# Side-chain swaps in a minibinder against a MerR family regulator

The surface this binder covers is a largely hydrophobic stretch of helices and adjoining loops on a putative MerR family transcriptional regulator from Bacillota. The binder, 68 residues long, lays its second and third helices across it.

Target sequence: MLVVRISDREPVYAIGIVAEMLEIHPRTLRIYEECGLIRPARTRGNIRLYSQADLELIQRVRYLTQVKGVNLAGVRIILQLEEILGPVITGSHEKQEREQGRGSSGANNNSSGGVK

Starting binder: PSKEEIFREYRRLRRLYSRRFPRAFRVLDDIANYIKEQIAIYGETEDAEFVLNFMYGILQRIKEKLKQ

Every structure and every change in binding described here is computed, not measured. Each variant makes one swap in the incumbent, the best design so far, and is compared with it.

## Variant 1: phenylalanine 50 to valine

Phe50, on the binder's third helix, rests against target Leu64, Lys68, Val70 and Thr90. With valine there, the variant comes out far behind in the prediction and has no reliable placement on the target. Valine is hydrophobic, but probably too short to fill the ring's space.

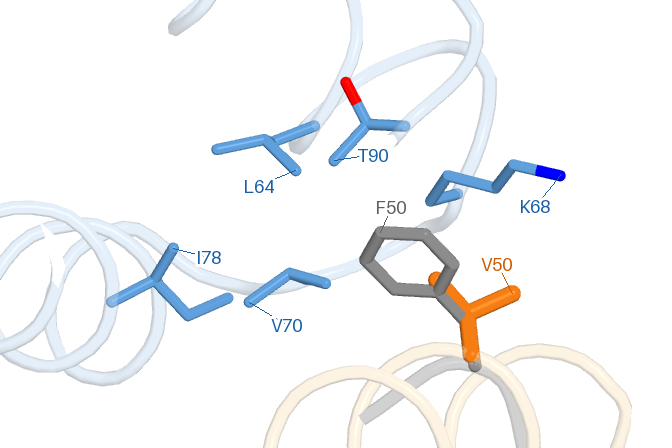
Phenylalanine 50 to valine on the earlier pose, with the old side chain gray, the new one orange, and target Leu64, Lys68, Val70, Ile78 and Thr90 blue. Throughout, dashed lines are the polar contacts of just the one model drawn; a bond that most other predictions lack is treated as absent in the text.

## Variant 2: lysine 65 to tyrosine

Near the end of the same helix, binder Lys65 leans on target Leu85. Tyrosine comes out far behind in the prediction. The binding arrangement becomes uncertain, perhaps because a rigid ring cannot settle where the flexible lysine does.

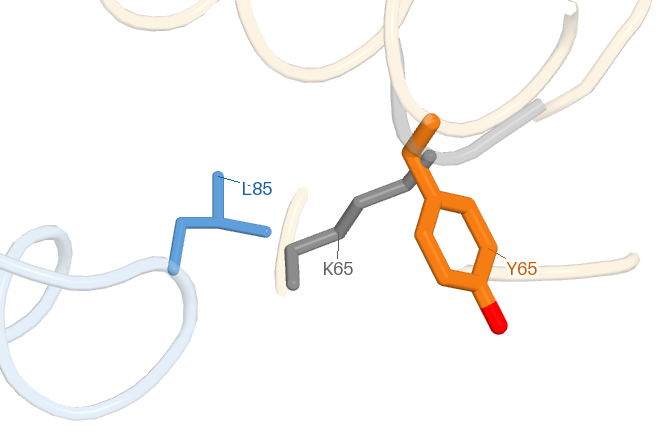
Lysine 65 to tyrosine, overlaid on the earlier pose beside target Leu85.

## Variant 3: phenylalanine 54 to glutamate

Binder Phe54 sits midway along the third helix, among target Ile78, Leu81, Glu82 and Val88. The prediction puts the glutamate variant far behind, without a dependable model of the complex. Burying a carboxylate among hydrocarbon side chains is likely costly, and target Glu82 may repel it.

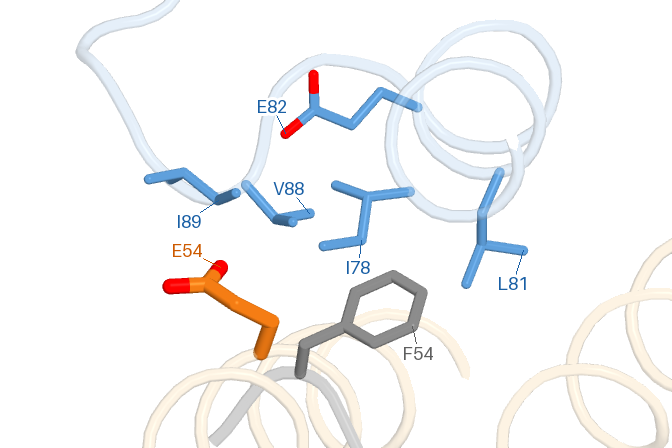
Phenylalanine 54 to glutamate, among target Ile78, Leu81, Glu82, Val88 and Ile89.

## Variant 4: phenylalanine 50 to glutamate

This swap puts a negative charge where the binder's ring meets target Lys68, Leu64, Val70 and Thr90. It comes out far behind in the prediction, and no clear docking emerges. Any attraction to the lysine apparently cannot repay the lost hydrophobic packing.

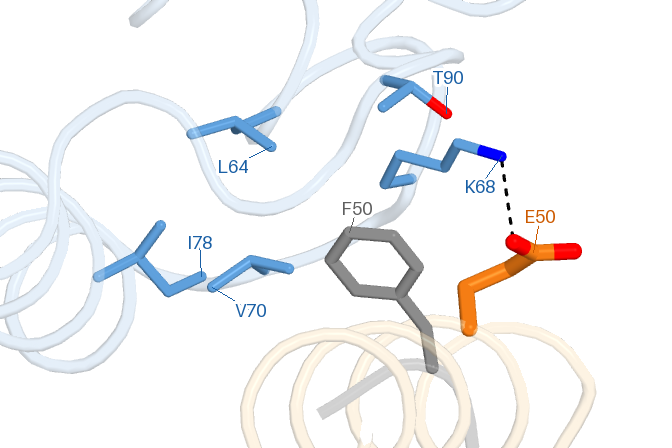
Phenylalanine 50 to glutamate, with target Leu64, Lys68, Val70, Ile78 and Thr90.

## Variant 5: glycine 43 to glutamate

Gly43 lies in the loop between the binder's second and third helices and makes no lasting contact with the target. Glutamate falls far behind in the prediction, leaving the binder's position unresolved. Contacts do not explain this. Glycine allows backbone angles that strain other residues, so the turn may depend on it.

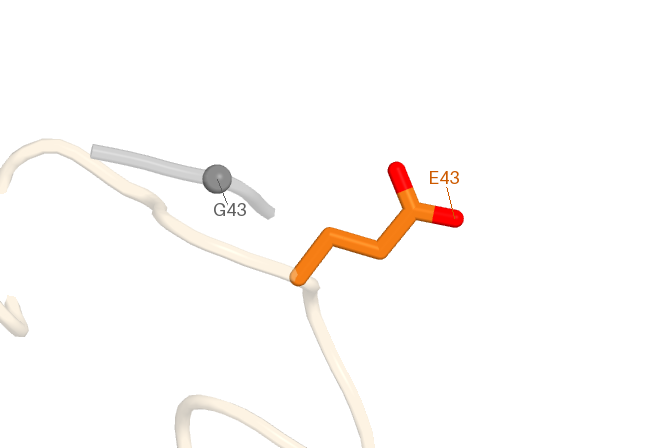
Glycine 43 to glutamate, with no target residue near enough to draw.

## Variant 6: phenylalanine 50 to glutamine

A neutral amide replaces the binder's ring against target Leu64, Lys68, Val70 and Thr90. In the prediction, this variant comes out far behind. Its contacts cannot be assigned with confidence, but the result suggests that even an uncharged polar group suits this patch poorly.

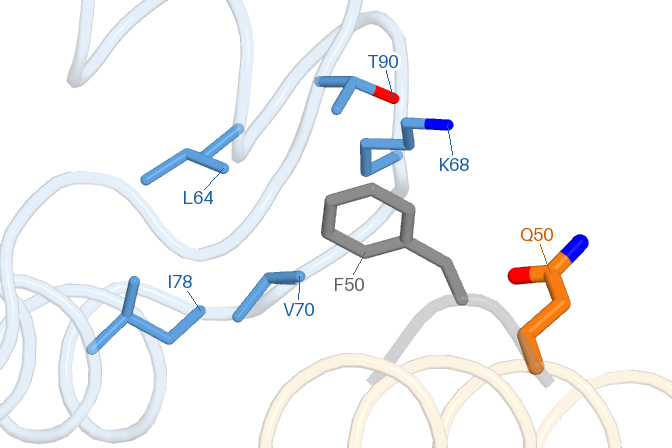
Phenylalanine 50 to glutamine, facing target Leu64, Lys68, Val70, Ile78 and Thr90.

## Variant 7: phenylalanine 50 to isoleucine

Isoleucine offers a branched hydrocarbon to the patch that binder Phe50 covers, around target Leu64 and Val70. It ends up far behind in the prediction, with no trustworthy bound structure. Hydrophobicity alone seems insufficient, and the ring's reach and flat shape probably matter too.

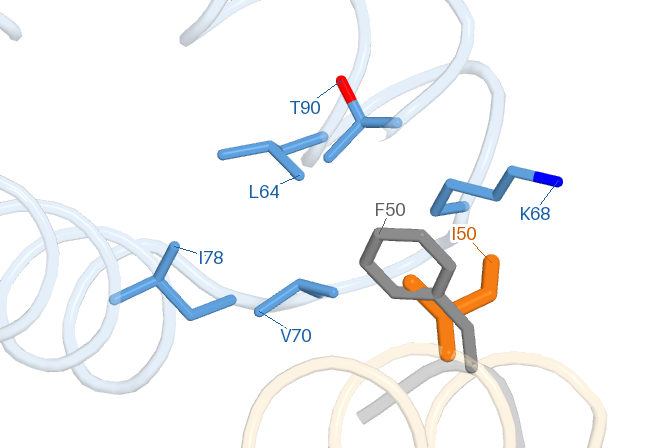
Phenylalanine 50 to isoleucine on the earlier pose, with target Leu64, Lys68, Val70, Ile78 and Thr90.

## Variant 8: isoleucine 58 to valine

Binder Ile58, on the third helix, touches target Leu81, Leu85 and Val88. Valine, one carbon smaller, comes out ahead in the prediction, and this variant becomes the incumbent.

Val58 keeps target Leu81 and Val88 but gives up Leu85, and binder Arg61 also stops packing against that leucine. Those losses do not explain a gain, though a smaller side chain may let the helix seat more comfortably.

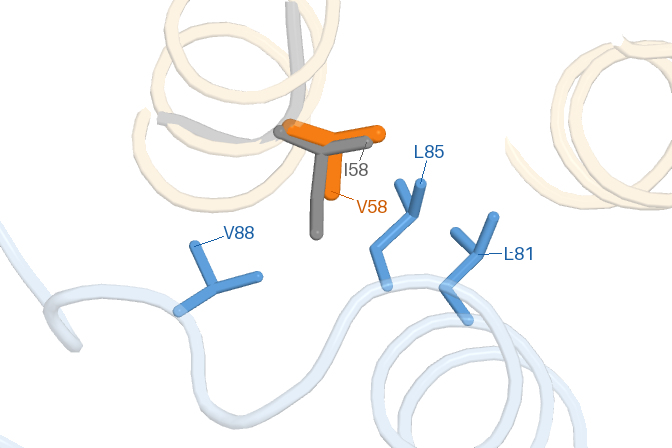
Isoleucine 58 to valine, with the old binder overlaid on the new pose near target Leu81, Leu85 and Val88.

## Variant 9: phenylalanine 50 to glutamate

In the incumbent carrying Val58, Phe50 contacts target Leu64, Lys68 and Val70. Swapping in glutamate leaves the variant far behind in the prediction, with no convincing fit to the target. The likely penalty for trading a buried ring for a charge persists in this background.

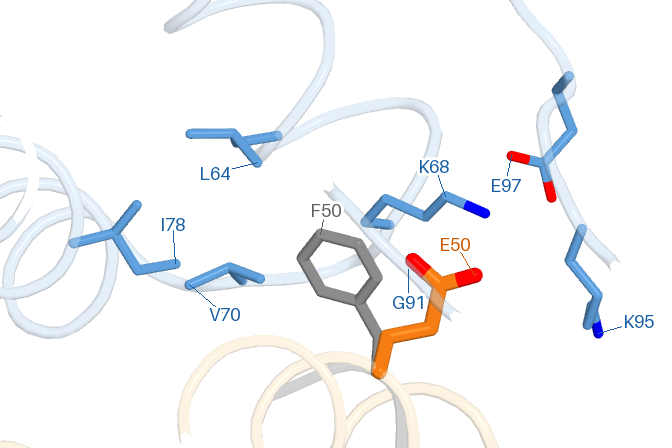
Phenylalanine 50 to glutamate on the earlier pose, with target residues including Leu64, Lys68, Val70 and Ile78.

## Variant 10: isoleucine 31 to leucine

From the second helix, binder Ile31 presses against target Ile77 and Leu81. The leucine variant comes out ahead in the prediction, so the incumbent now carries both Leu31 and Val58.

Leu31 keeps the same partners. Nearby, binder Leu28 gains target Leu81 and binder Tyr34 gains target Ala73, while binder Asp30 loses target Ile77. Leucine branches farther from the backbone and generally suits helices better, which may help its neighbours settle against the target.

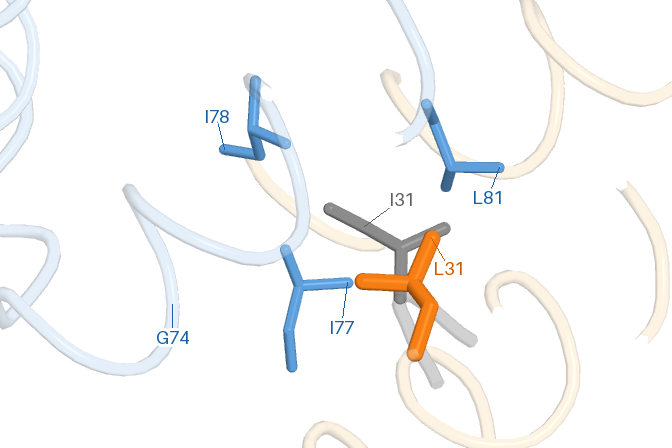
Isoleucine 31 to leucine, beside target Gly74, Ile77, Ile78 and Leu81.

## Variant 11: arginine 23 to lysine

Binder Arg23, early in the second helix, lies against target Ile84. Lysine comes out about level in the prediction, and the incumbent stays. Lys23 only grazes Ile84, suggesting that this contact contributes little.

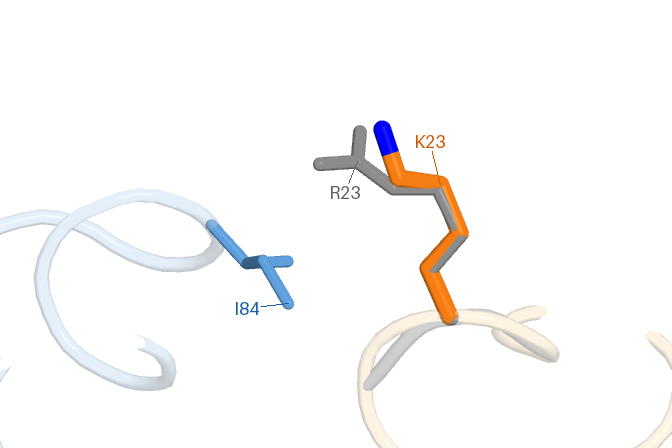
Arginine 23 to lysine near target Ile84, with the old binder overlaid on the new pose.

## Variant 12: phenylalanine 50 to glutamine

Binder Phe50 now nestles among target Leu64, Lys68, Val70 and Ile89. With glutamine, the variant comes out behind in the prediction.

Gln50 retains only Lys68, and binder Val51 loses target Val70. Among other changes, binder Tyr34 gains a hydrogen bond to the backbone of target Asn71, which apparently does not offset the lost hydrophobic cover.

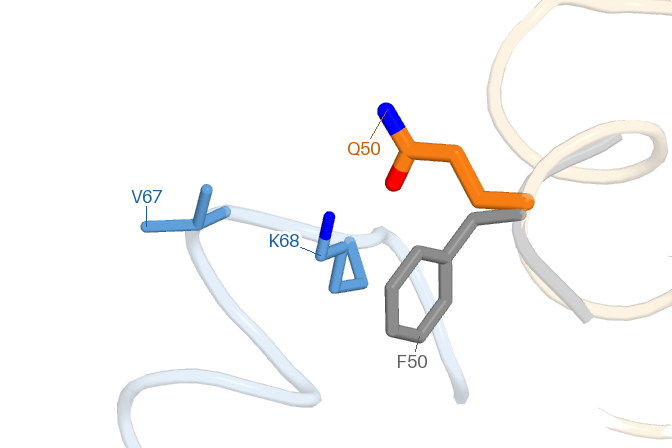
Phenylalanine 50 to glutamine near target Val67 and Lys68, with the old binder overlaid on the new pose.

## Variant 13: leucine 28 to alanine

Binder Leu28 reaches target Leu81 from the second helix. Trimming it to alanine leaves the prediction about even, and the swap is not kept.

Ala28 hardly reaches Leu81, and the binder shifts. Its Val27 and Asp30 pick up target Ile84 and Ile77 respectively, while its Tyr34 gains target Val70 but loses Ala73, Ile77 and a hydrogen bond to Asn71. The gains and losses may roughly cancel.

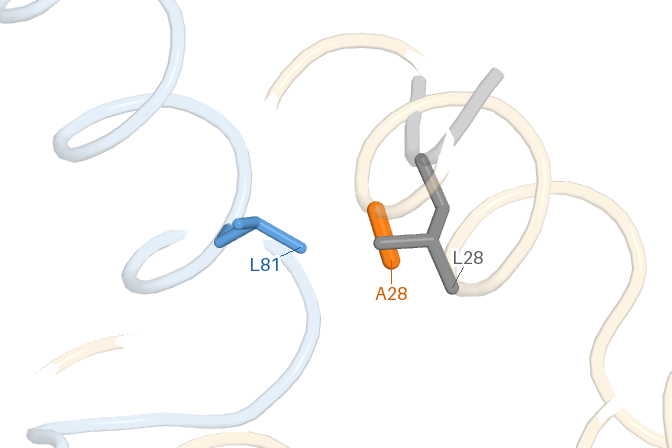
Leucine 28 to alanine, beside target Leu81.

## Variant 14: arginine 61 to tryptophan

On the third helix, binder Arg61 hydrogen-bonds to the backbone of target Leu85 and Pro87. Tryptophan comes out roughly level in the prediction, so arginine stays.

In a shifted pose, Trp61 lies on target Val88 and hydrogen-bonds to Ser92, while binder Phe54 loses Val88 and binder Phe50 loses target Ile89. One way of holding this target loop seems to substitute for another.

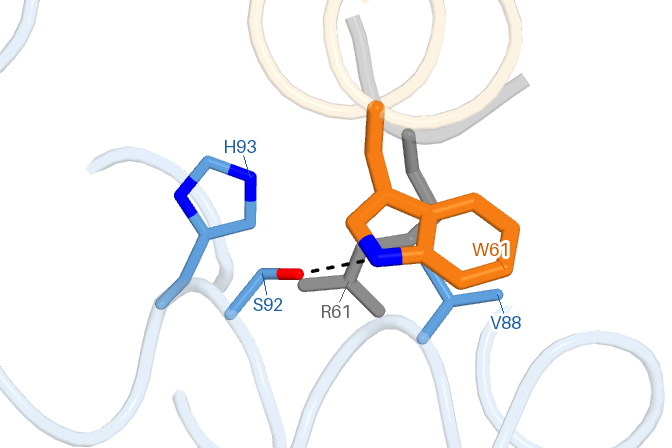
Arginine 61 to tryptophan near target Val88, Ser92 and His93, with the old binder overlaid on the new pose.

## Variant 15: valine 27 to serine

Binder Val27, on the second helix, meets target Gln80 and Leu81. The serine variant about ties with the incumbent in the prediction and is not carried forward. Ser27 still touches Leu81, though binder Leu28 no longer does. The position may be exposed enough to accept a small polar group.

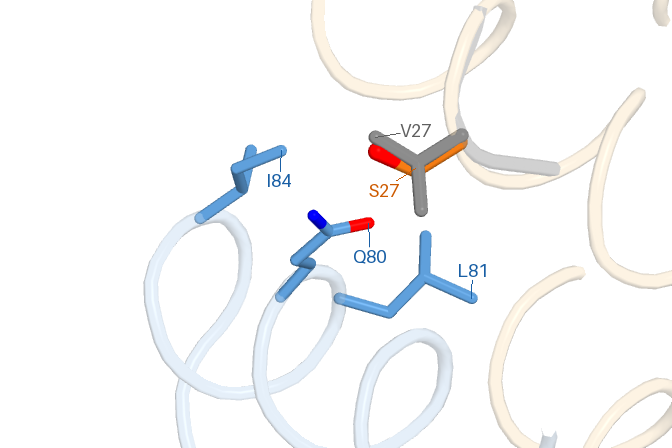
Valine 27 to serine near target Gln80, Leu81 and Ile84, with the old binder overlaid on the new pose.

## Variant 16: phenylalanine 50 to glycine

Glycine removes the binder side chain that spans target Leu64, Lys68, Val70 and Ile89. The variant comes out far behind in the prediction.

Gly50 makes no consistent contact and the binder moves, its Val51 losing target Val70 and its Phe54 losing target Leu81. The ring probably helps position this whole face, and glycine may also destabilize the helix.

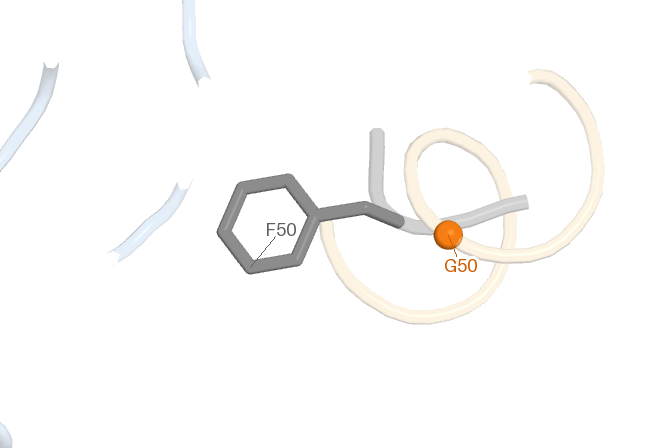
Phenylalanine 50 to glycine, with the old binder overlaid on the new pose and no target residue close enough to show.

## What this target wants from a binder

The best design is variant 10, combining isoleucine 58 to valine with isoleucine 31 to leucine. It comes out far ahead of the start in the prediction, with a confidently modelled interface.

Final binder: PSKEEIFREYRRLRRLYSRRFPRAFRVLDDLANYIKEQIAIYGETEDAEFVLNFMYGVLQRIKEKLKQ

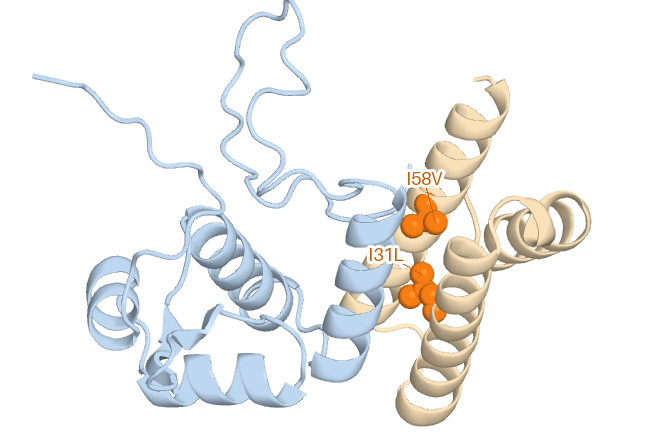
The whole final complex, with the target pale blue, the binder pale orange, and binder Leu31 and Val58 as orange spheres.

The predictions favor keeping phenylalanine at binder positions 50 and 54, the first over target Leu64, Lys68 and Val70, the second over Ile78, Leu81 and Val88. The evidence is broader at 50, since only glutamate is tried at 54. Around target Leu81 they favor aliphatic side chains of a particular shape, with leucine at binder position 31 and valine at 58 each preferred to isoleucine.

Binder positions 23, 27, 28 and 61 look more forgiving, each accepting the one swap tried. For predicted binding, keep the binder's Gly43 in the turn, avoid tyrosine in place of its Lys65, and avoid a smaller or polar side chain at 50 or a negative charge at either phenylalanine.